# Tuning a nanobody against a bacterial arylsulfatase regulatory protein

Target sequence: MTRTEMLEIMKRLDARANGLLLTGASDIDLLGGMFDLMPDFKALLDSPYNGEIEANARRFPGLYRYGVMLSNVAEGIADGAIRVPR

Starting nanobody: QVQLVESGGGLVQAGGSLRLSCAASGFTDNIIYMHWYRQAPGKEREWVAAINAGGDSTHYADSVKGRFTISRDNAKNTVYLQMNSLKPEDTAVYYCNVSVRRTELSVRHYWGQGTQVTVSA

This is the structural model for those sequences.
């Protein structure tokens, strides 16, 4: 992943998240609304740029909120503190 | 307890060199990347360089390529930033960052308190 590709992915994720929040979605609702973009988010986490989401939270506020919510849920499932419906 | 301690900052004339160190302690084997960031007054924090846990993959911002070298001493669990041909534009607080994988979808970042680098004309 190049830095240019990273920035394009960050912009796309941020635009989707902000769009959902503007329609009245809560942070937890981002999990469903961003589901098709999860592979792109995972690619950012696996990249040498994985600190950019936190470092640029002011520039990409929707992406930052999505990342925090997803991280909390994913860790809660792994620890057994959260049960997955289904 | 996770700790990151940066050192090696200071005042240097343009064209000079500095070597920053970041000593990491309390980490597990789940480190993905170690990073350097910098923040100049009135600007957002800027990514500078990254090195993977194995030390065999390095990445640089275009503004520092050819002048800065990130390296790692696995025995000391320490990451370095060798900064050569310093310019006044490199003046900033430099931050160490360590990213740790918690799950497939969760990465946690740890930040040092920063070390000041000042490059005089």
């Amino acid at each position: 992943m190049t830095r240019t590709e990273m920035l394009e992915i960050m912009k796309r994720l941020d635009a989707r998240a902000n769009g959902l929040l503007l329609t009245g979605a809560s942070d937890i609702d981002l999990l469903g609304g961003m589901f098709d973009l999860m592979p792109d988010f995972k690619a950012l986490l696996d990249s040498p740029y994985n600190g950019e989401i936190e470092a640029n939270a002011r520039r990409f506020p929707g992406l930052y909120r999505y990342g925090v919510m997803l991280s909390n849920v994913a860790e809660g499932i792994a620890d057994g503190a959260i049960r997955v419906p289904r | 307890q996770v700790q990151l301690v940066e050192s090696g900052g200071g005042l240097v004339q343009a064209g000079g060199s500095l070597r920053l160190s970041c000593a990491a302690s309390g980490f597990t084997d789940n480190i993905i990347y170690m990073h350097w960031y910098r923040q100049a007054p009135g600007k957002e924090r800027e990514w500078v360089a990254a090195i993977n846990a194995g030390g065999d993959s390095t990445h640089y911002a275009d503004s520092v390529k050819g002048r800065f070298t990130i390296s790692r001493d696995n025995a000391k669990n320490t990451v370095y930033l060798q900064m050569n041909s310093l310019k006044p534009e490199d003046t900033a607080v430099y931050y160490c960052n360590v990213s740790v994988r918690r799950t497939e979808l969760s990465v946690r970042h740890y930040w040092g308190q920063g070390t000041q680098v000042t490059v005089s004309a």

The target is a bacterial arylsulfatase regulatory protein, or possibly one domain of it. Numbering runs sequentially along each chain, without an antibody scheme. All structures and binding outcomes here are computed, and none has been tested by experiment.

The site is mostly helical, with a short loop at the target's Ser47, Pro48 and Tyr49. The nanobody's CDR1 and CDR2 gather around this loop, while its framework meets the following stretch, out to the target's Ala55. CDR3 reaches the target's hydrophobic Met38, Leu45 and Leu70 and charged Lys42, Asp46 and Glu75.

Each candidate is built from the best design so far, the incumbent, and compared with it. Substitutions are always in the nanobody.

## 1. p.Gly54Ser

Gly54, in CDR2, has no lasting contact with the target. With p.Gly54Ser, the nanobody is predicted to bind about as strongly as the incumbent, which stays.

Serine makes no steady contact either, so the position probably tolerates it by lying outside the interface. Elsewhere, the nanobody's Arg108 gains a salt bridge to the target's Glu75, without evident benefit.

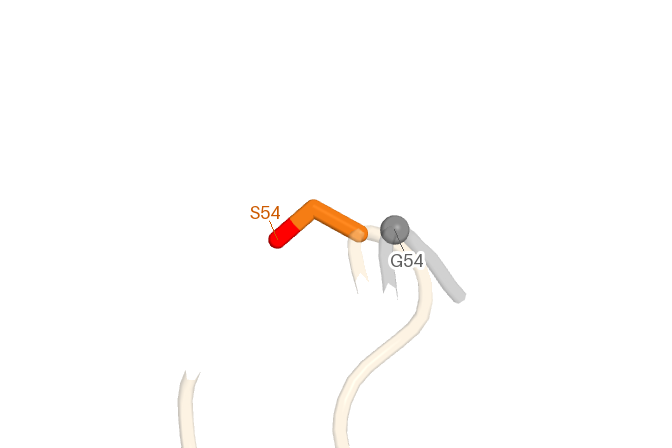
The p.Gly54Ser site, with no target residue near enough to draw; close-ups show old side chains in gray, new ones in orange and target residues in blue. Dashes in these pictures mark polar contacts in a single prediction; the description keeps to bonds found in a majority of the models.

## 2. p.Ile32Leu, p.Tyr33Asp, p.Arg102Leu and p.Leu105Ile

In CDR1, Ile32 grazes the target's Leu45 and Asn50, and Tyr33 rests on its Ser47 and Pro48. In CDR3, Arg102 lies against the target's Glu75, and Leu105 against its Met38, Lys42 and Leu70. Modeled together, these substitutions appear to impair binding severely and are dropped.

No reliable pose emerges. Trading an aromatic ring for a charge beside a proline is a plausible cause, but the effects cannot be separated.

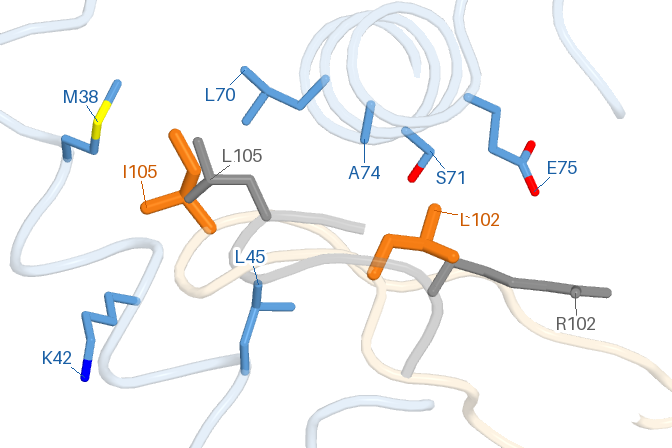
p.Leu105Ile and p.Arg102Leu, with target residues including Met38, Lys42, Leu70 and Glu75.

## 3. p.Val107Gly

Val107, in CDR3, sits against the target's Leu45. The prediction places p.Val107Gly below the incumbent.

Glycine only brushes the target's Leu45, Ser71 and Glu75, and the nanobody's Ser106 loses its hydrogen bond to Ser71. New salt bridges, from the nanobody's Arg102 and Arg108 to the target's Asp79 and Glu75 respectively, do not compensate. Valine likely both covers the leucine and steadies CDR3.

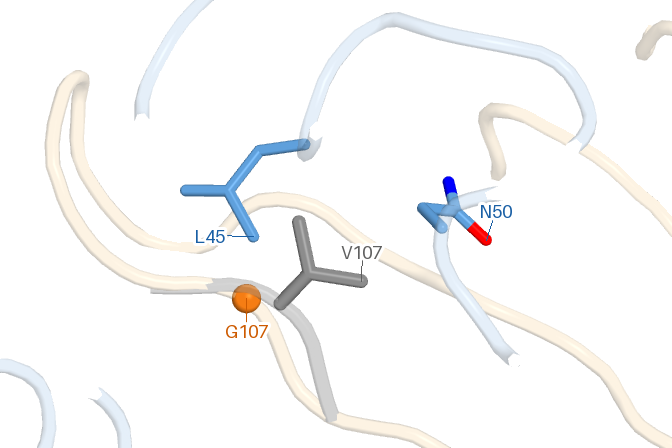
p.Val107Gly beside the target's Leu45 and Asn50.

## 4. p.His59Met

His59, in CDR2, leans on the target's Pro48. The p.His59Met variant is expected to bind less strongly than the incumbent.

Methionine keeps that contact and also reaches the target's Tyr49, so lost contacts do not explain the result. A flat ring may suit the proline better than a flexible chain does.

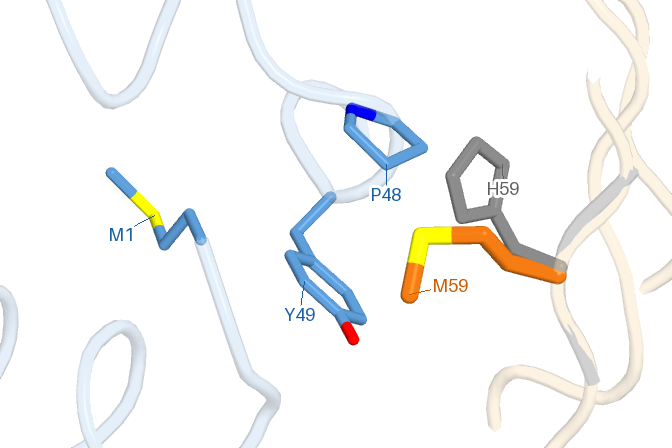
p.His59Met with the target's Met1, Pro48 and Tyr49.

## 5. p.Ser106Leu

Ser106, in CDR3, nestles against the target's Ser71 and Glu75 and hydrogen-bonds to both. In the model, p.Ser106Leu appears to weaken binding.

Leucine touches the same residues but cannot form those bonds. The nanobody's Arg102 and Thr103 also come away from Glu75, and its Leu105 from the target's Leu70, suggesting that the extra bulk displaces the loop.

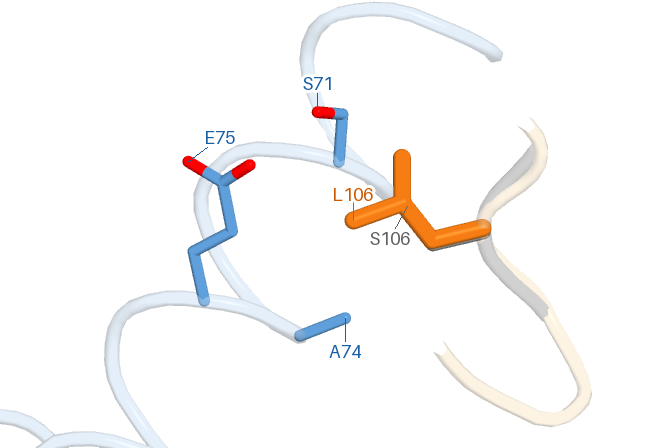
p.Ser106Leu with the target's Ser71, Ala74 and Glu75.

## 6. p.Arg101Tyr

Arg101, in CDR3, forms a salt bridge with the target's Asp46. For predicted binding, p.Arg101Tyr ranks below the incumbent.

Tyrosine hydrogen-bonds to Asp46 but offers no opposing charge, which probably makes it the poorer partner. The nanobody's Leu105 also loses contact with the target's Lys42 and Leu70.

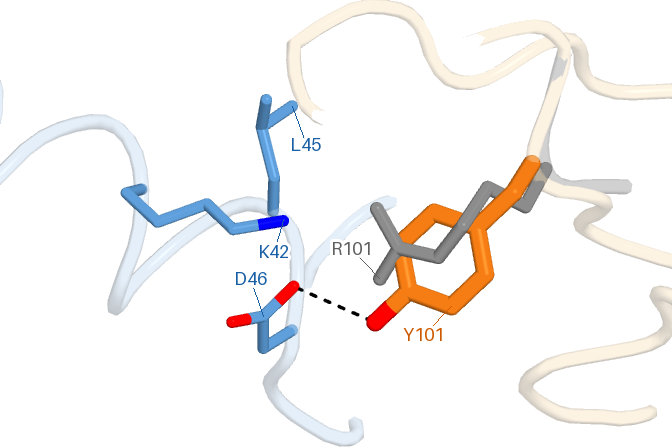
p.Arg101Tyr with the target's Lys42, Leu45 and Asp46.

## 7. p.Tyr33Asn

Tyr33 covers the target's Ser47 and Pro48 from CDR1. The p.Tyr33Asn variant is predicted to bind far less strongly than the incumbent.

This substitution alone leaves the nanobody without a dependable pose. Aromatic rings stack well against proline, and a short amide presumably cannot replace that surface. Losing the same ring might also account for candidate 2.

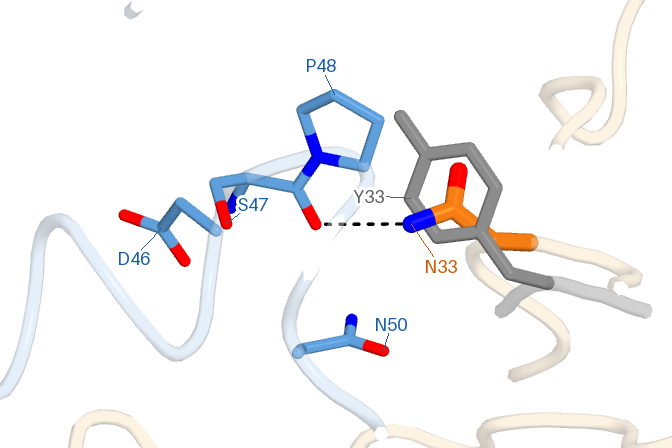
p.Tyr33Asn with the target's Asp46, Ser47, Pro48 and Asn50.

## 8. p.Leu105Trp

Leu105, in CDR3, contacts the target's Met38, Lys42 and Leu70. When modeled, p.Leu105Trp appears to enhance binding, and it becomes the incumbent.

Tryptophan keeps the same partners, but its broad ring likely covers more of this greasy patch, which includes the lysine's hydrocarbon stem. The salt bridge between the nanobody's Arg108 and the target's Glu75 appears too, though it brought no evident gain in candidate 1.

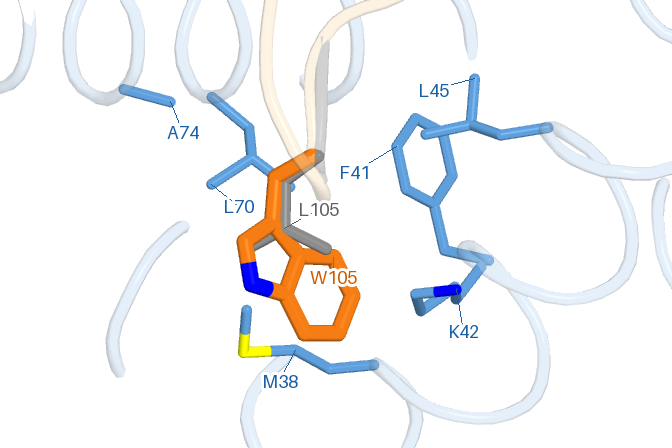
p.Leu105Trp among target residues including Met38, Phe41, Lys42 and Leu70.

## 9. p.Ile32Pro, p.Ala53Gly, p.Trp105Leu and p.His109Arg

Ile32 skims the target's Leu45 and Asn50, while Ala53 in CDR2 has no steady partner. Trp105 covers the hydrophobic patch. His109, in CDR3, touches the target's Asn50 and Gly51 and hydrogen-bonds to the Asn50 backbone. The calculation puts this combination far below the incumbent.

The complex has no trustworthy pose. Restoring leucine undoes the previous gain, but the starting design docked with it, so the other changes probably contribute. Proline could distort CDR1, or arginine could crowd the target's Asn50.

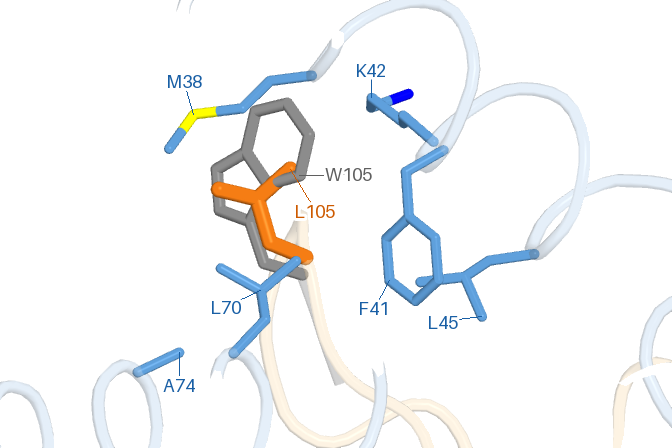
p.Trp105Leu with target residues including Met38, Phe41, Lys42 and Leu70.

## 10. p.Thr103Trp

Thr103, in CDR3, rests against the target's Glu75. With p.Thr103Trp, computed binding is weaker than the incumbent's.

The new tryptophan meets the target's Val73 and Ala74 and hydrogen-bonds to its Leu70 backbone. However, the nanobody's Trp105 loses Leu70, and its Ser106 loses Glu75. The added ring seems to win contacts at its neighbors' expense.

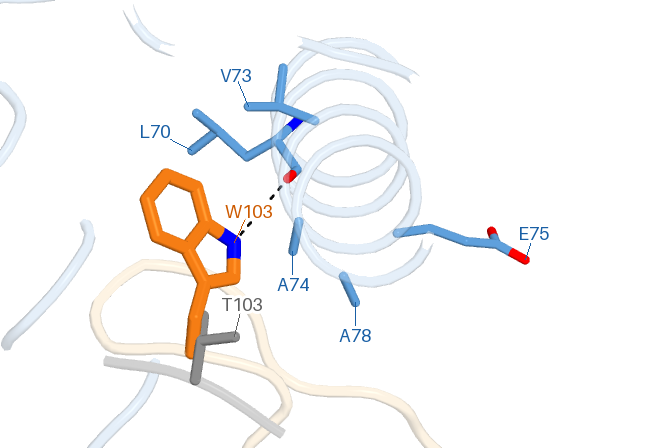
p.Thr103Trp with the target's Leu70, Val73, Ala74, Glu75 and Ala78.

## 11. p.His35Tyr

His35, in CDR1, hydrogen-bonds to the target's Asn50 and to the backbone of its Pro48. Modeling suggests that p.His35Tyr impairs binding.

Tyrosine keeps both bonds and presses against Pro48, with some further contacts forming elsewhere. Yet the nanobody's Ser99 and Trp111 lose their hydrogen bonds to the target's Asn50 and Glu54, respectively. The longer side chain may unsettle a closely fitted polar network.

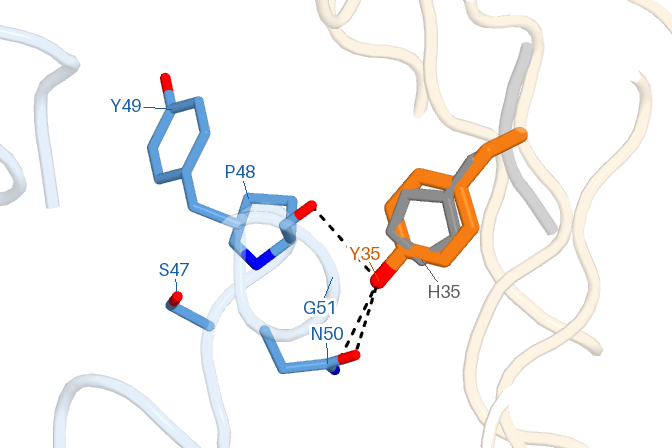
p.His35Tyr alongside the target's Ser47 through Gly51.

## 12. p.Ser99Asp, p.Ser106Asp, p.Arg108Tyr and p.His109Gln

All of these lie in CDR3. Ser99 and His109 hydrogen-bond to the target's Asn50, Ser106 bonds to its Ser71 and Glu75, and Arg108 pairs with Glu75. The set is predicted to fall far below the incumbent.

The model cannot place this nanobody with confidence. Adding negative charges and removing a positive one likely clashes with an acidic surface, particularly at the target's Glu75, though no single substitution can be blamed.

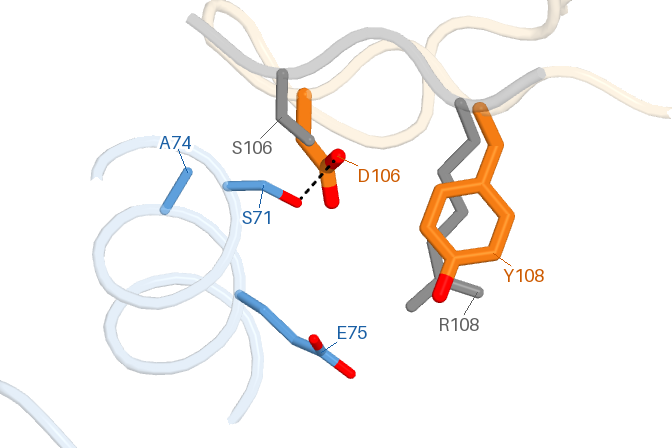
p.Ser106Asp and p.Arg108Tyr with the target's Ser71, Ala74 and Glu75.

## 13. p.Tyr33Asn, p.His35Leu, p.Ala50Phe and p.His109Thr

Tyr33, His35 and CDR2's Ala50 all meet the target's Pro48, while His35 and His109 hydrogen-bond to its Asn50. This variant is expected to bind much less strongly than the incumbent.

No convincing pose results. Since p.Tyr33Asn had that effect alone in candidate 7, we learn little about the other substitutions, except that together they do not rescue it.

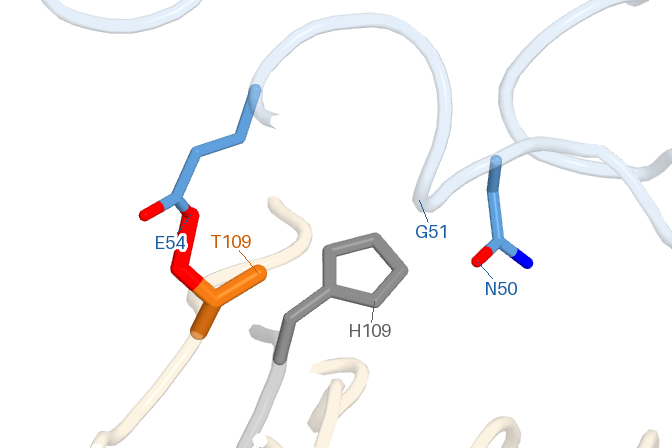
p.His109Thr with the target's Asn50, Gly51 and Glu54.

## 14. p.Ser106Gln

Ser106 holds the target's Ser71 and Glu75 through hydrogen bonds. In the modeled complex, p.Ser106Gln appears to reduce binding.

Glutamine bonds to Glu75 but merely touches Ser71. As with leucine here, the nanobody's Arg102 and Thr103 leave Glu75, and its residue 105 leaves the target's Leu70. Polarity apparently cannot make up for excess length.

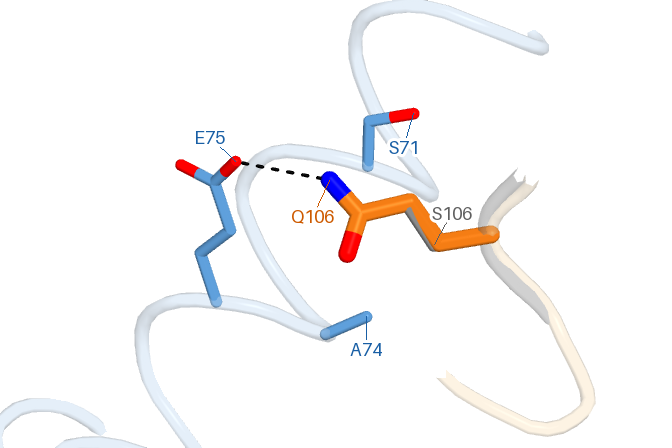
p.Ser106Gln with the target's Ser71, Ala74 and Glu75.

## 15. p.Ser106Lys

Here the same serine, bonded to the target's Ser71 and Glu75, gives way to a positive side chain. The prediction ranks p.Ser106Lys far below the incumbent.

Lysine forms a salt bridge with Glu75, but the nanobody's Arg108 loses its own, and its Arg102 and Thr103 again lose contact. Leucine, glutamine and lysine differ in chemistry yet all exceed serine in size, which points to limited room.

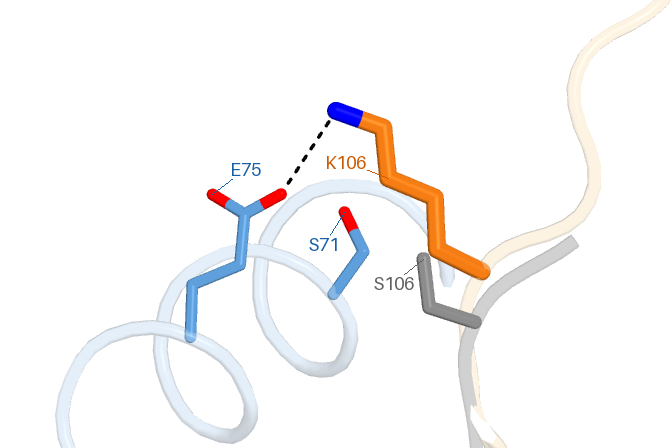
p.Ser106Lys with the target's Ser71 and Glu75.

## 16. p.His109Asn

His109 lies against the target's Asn50 and Gly51, hydrogen-bonding to the Asn50 backbone. The p.His109Asn variant is predicted to bind more strongly than the incumbent and replaces it.

Asparagine keeps the hydrogen bond and gives up the packing, so the contacts offer no clear explanation. Perhaps the compact amide makes that bond with less crowding.

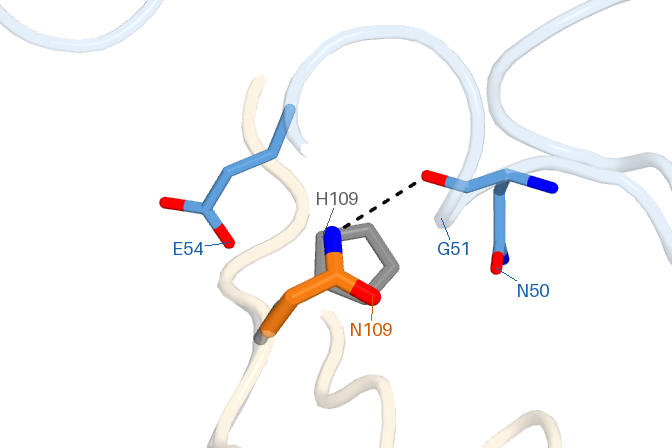
p.His109Asn with the target's Asn50, Gly51 and Glu54.

## 17. p.Ile32Met, p.Ala53Gly, p.Gly55Asp and p.His59Phe

Ile32 lightly touches the target's Leu45 and Asn50. In CDR2, Ala53 and Gly55 have no steady contacts, and His59 rests on the target's Pro48. Modeled together, the substitutions appear to enhance binding, and all are carried forward.

Met32 additionally grazes the target's Asp46, the nanobody's Gly53 and Asp55 have no steady partners, and Phe59 stays on Pro48. Elsewhere, the nanobody's Arg45 reaches the target's Ala55, and its Trp105 reaches the target's Phe41. A nonpolar ring on proline is a plausible benefit, but no substitution is tested alone.

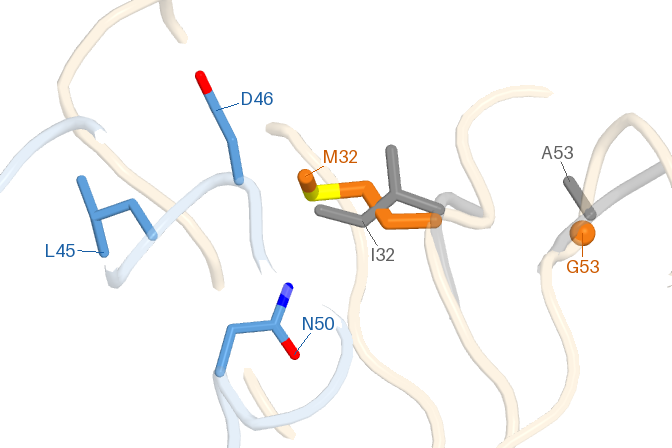
p.Ile32Met and p.Ala53Gly, with the target's Leu45, Asp46 and Asn50.

## What the target wants

Candidate 17 is the best overall, with a confidently modeled interface and far better predicted binding than the starting design. It carries p.Ile32Met, p.Ala53Gly, p.Gly55Asp, p.His59Phe, p.Leu105Trp and p.His109Asn.

Final nanobody: QVQLVESGGGLVQAGGSLRLSCAASGFTDNIMYMHWYRQAPGKEREWVAAINGGDDSTFYADSVKGRFTISRDNAKNTVYLQMNSLKPEDTAVYYCNVSVRRTEWSVRNYWGQGTQVTVSA

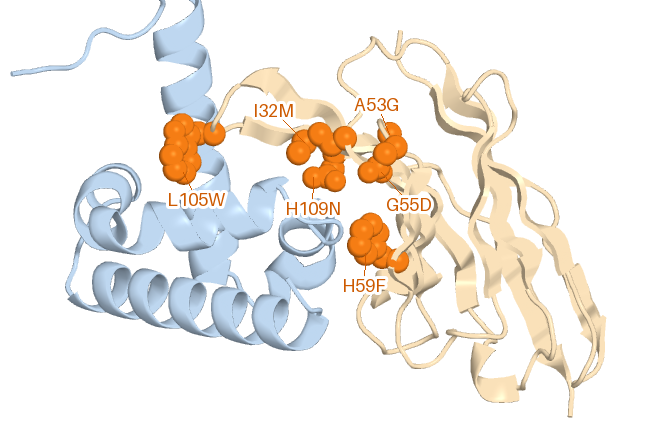
The whole final complex, with the target in pale blue, the nanobody in pale orange and side chains that differ from the start as orange spheres.

The predictions favor aromatic cover in two places. The target's Pro48 suits the nanobody's Tyr33 and, less certainly, a ring at position 59. Its Met38, Phe41, Lys42 and Leu70 patch suits Trp105, with the nanobody's Val107 covering the target's Leu45 nearby.

Around these, they favor compact polar side chains: the nanobody's His35, Ser99 and Asn109 at the target's Asn50, and its Ser106 at the target's Ser71 and Glu75. The target's Asp46 prefers the positive charge of the nanobody's Arg101.

The models argue against removing the ring at nanobody position 33, stripping 107 to glycine, neutralizing 101, or enlarging 35, 103 or 106. At this site, a new contact seems to be worth little if it displaces those already made by its neighbors.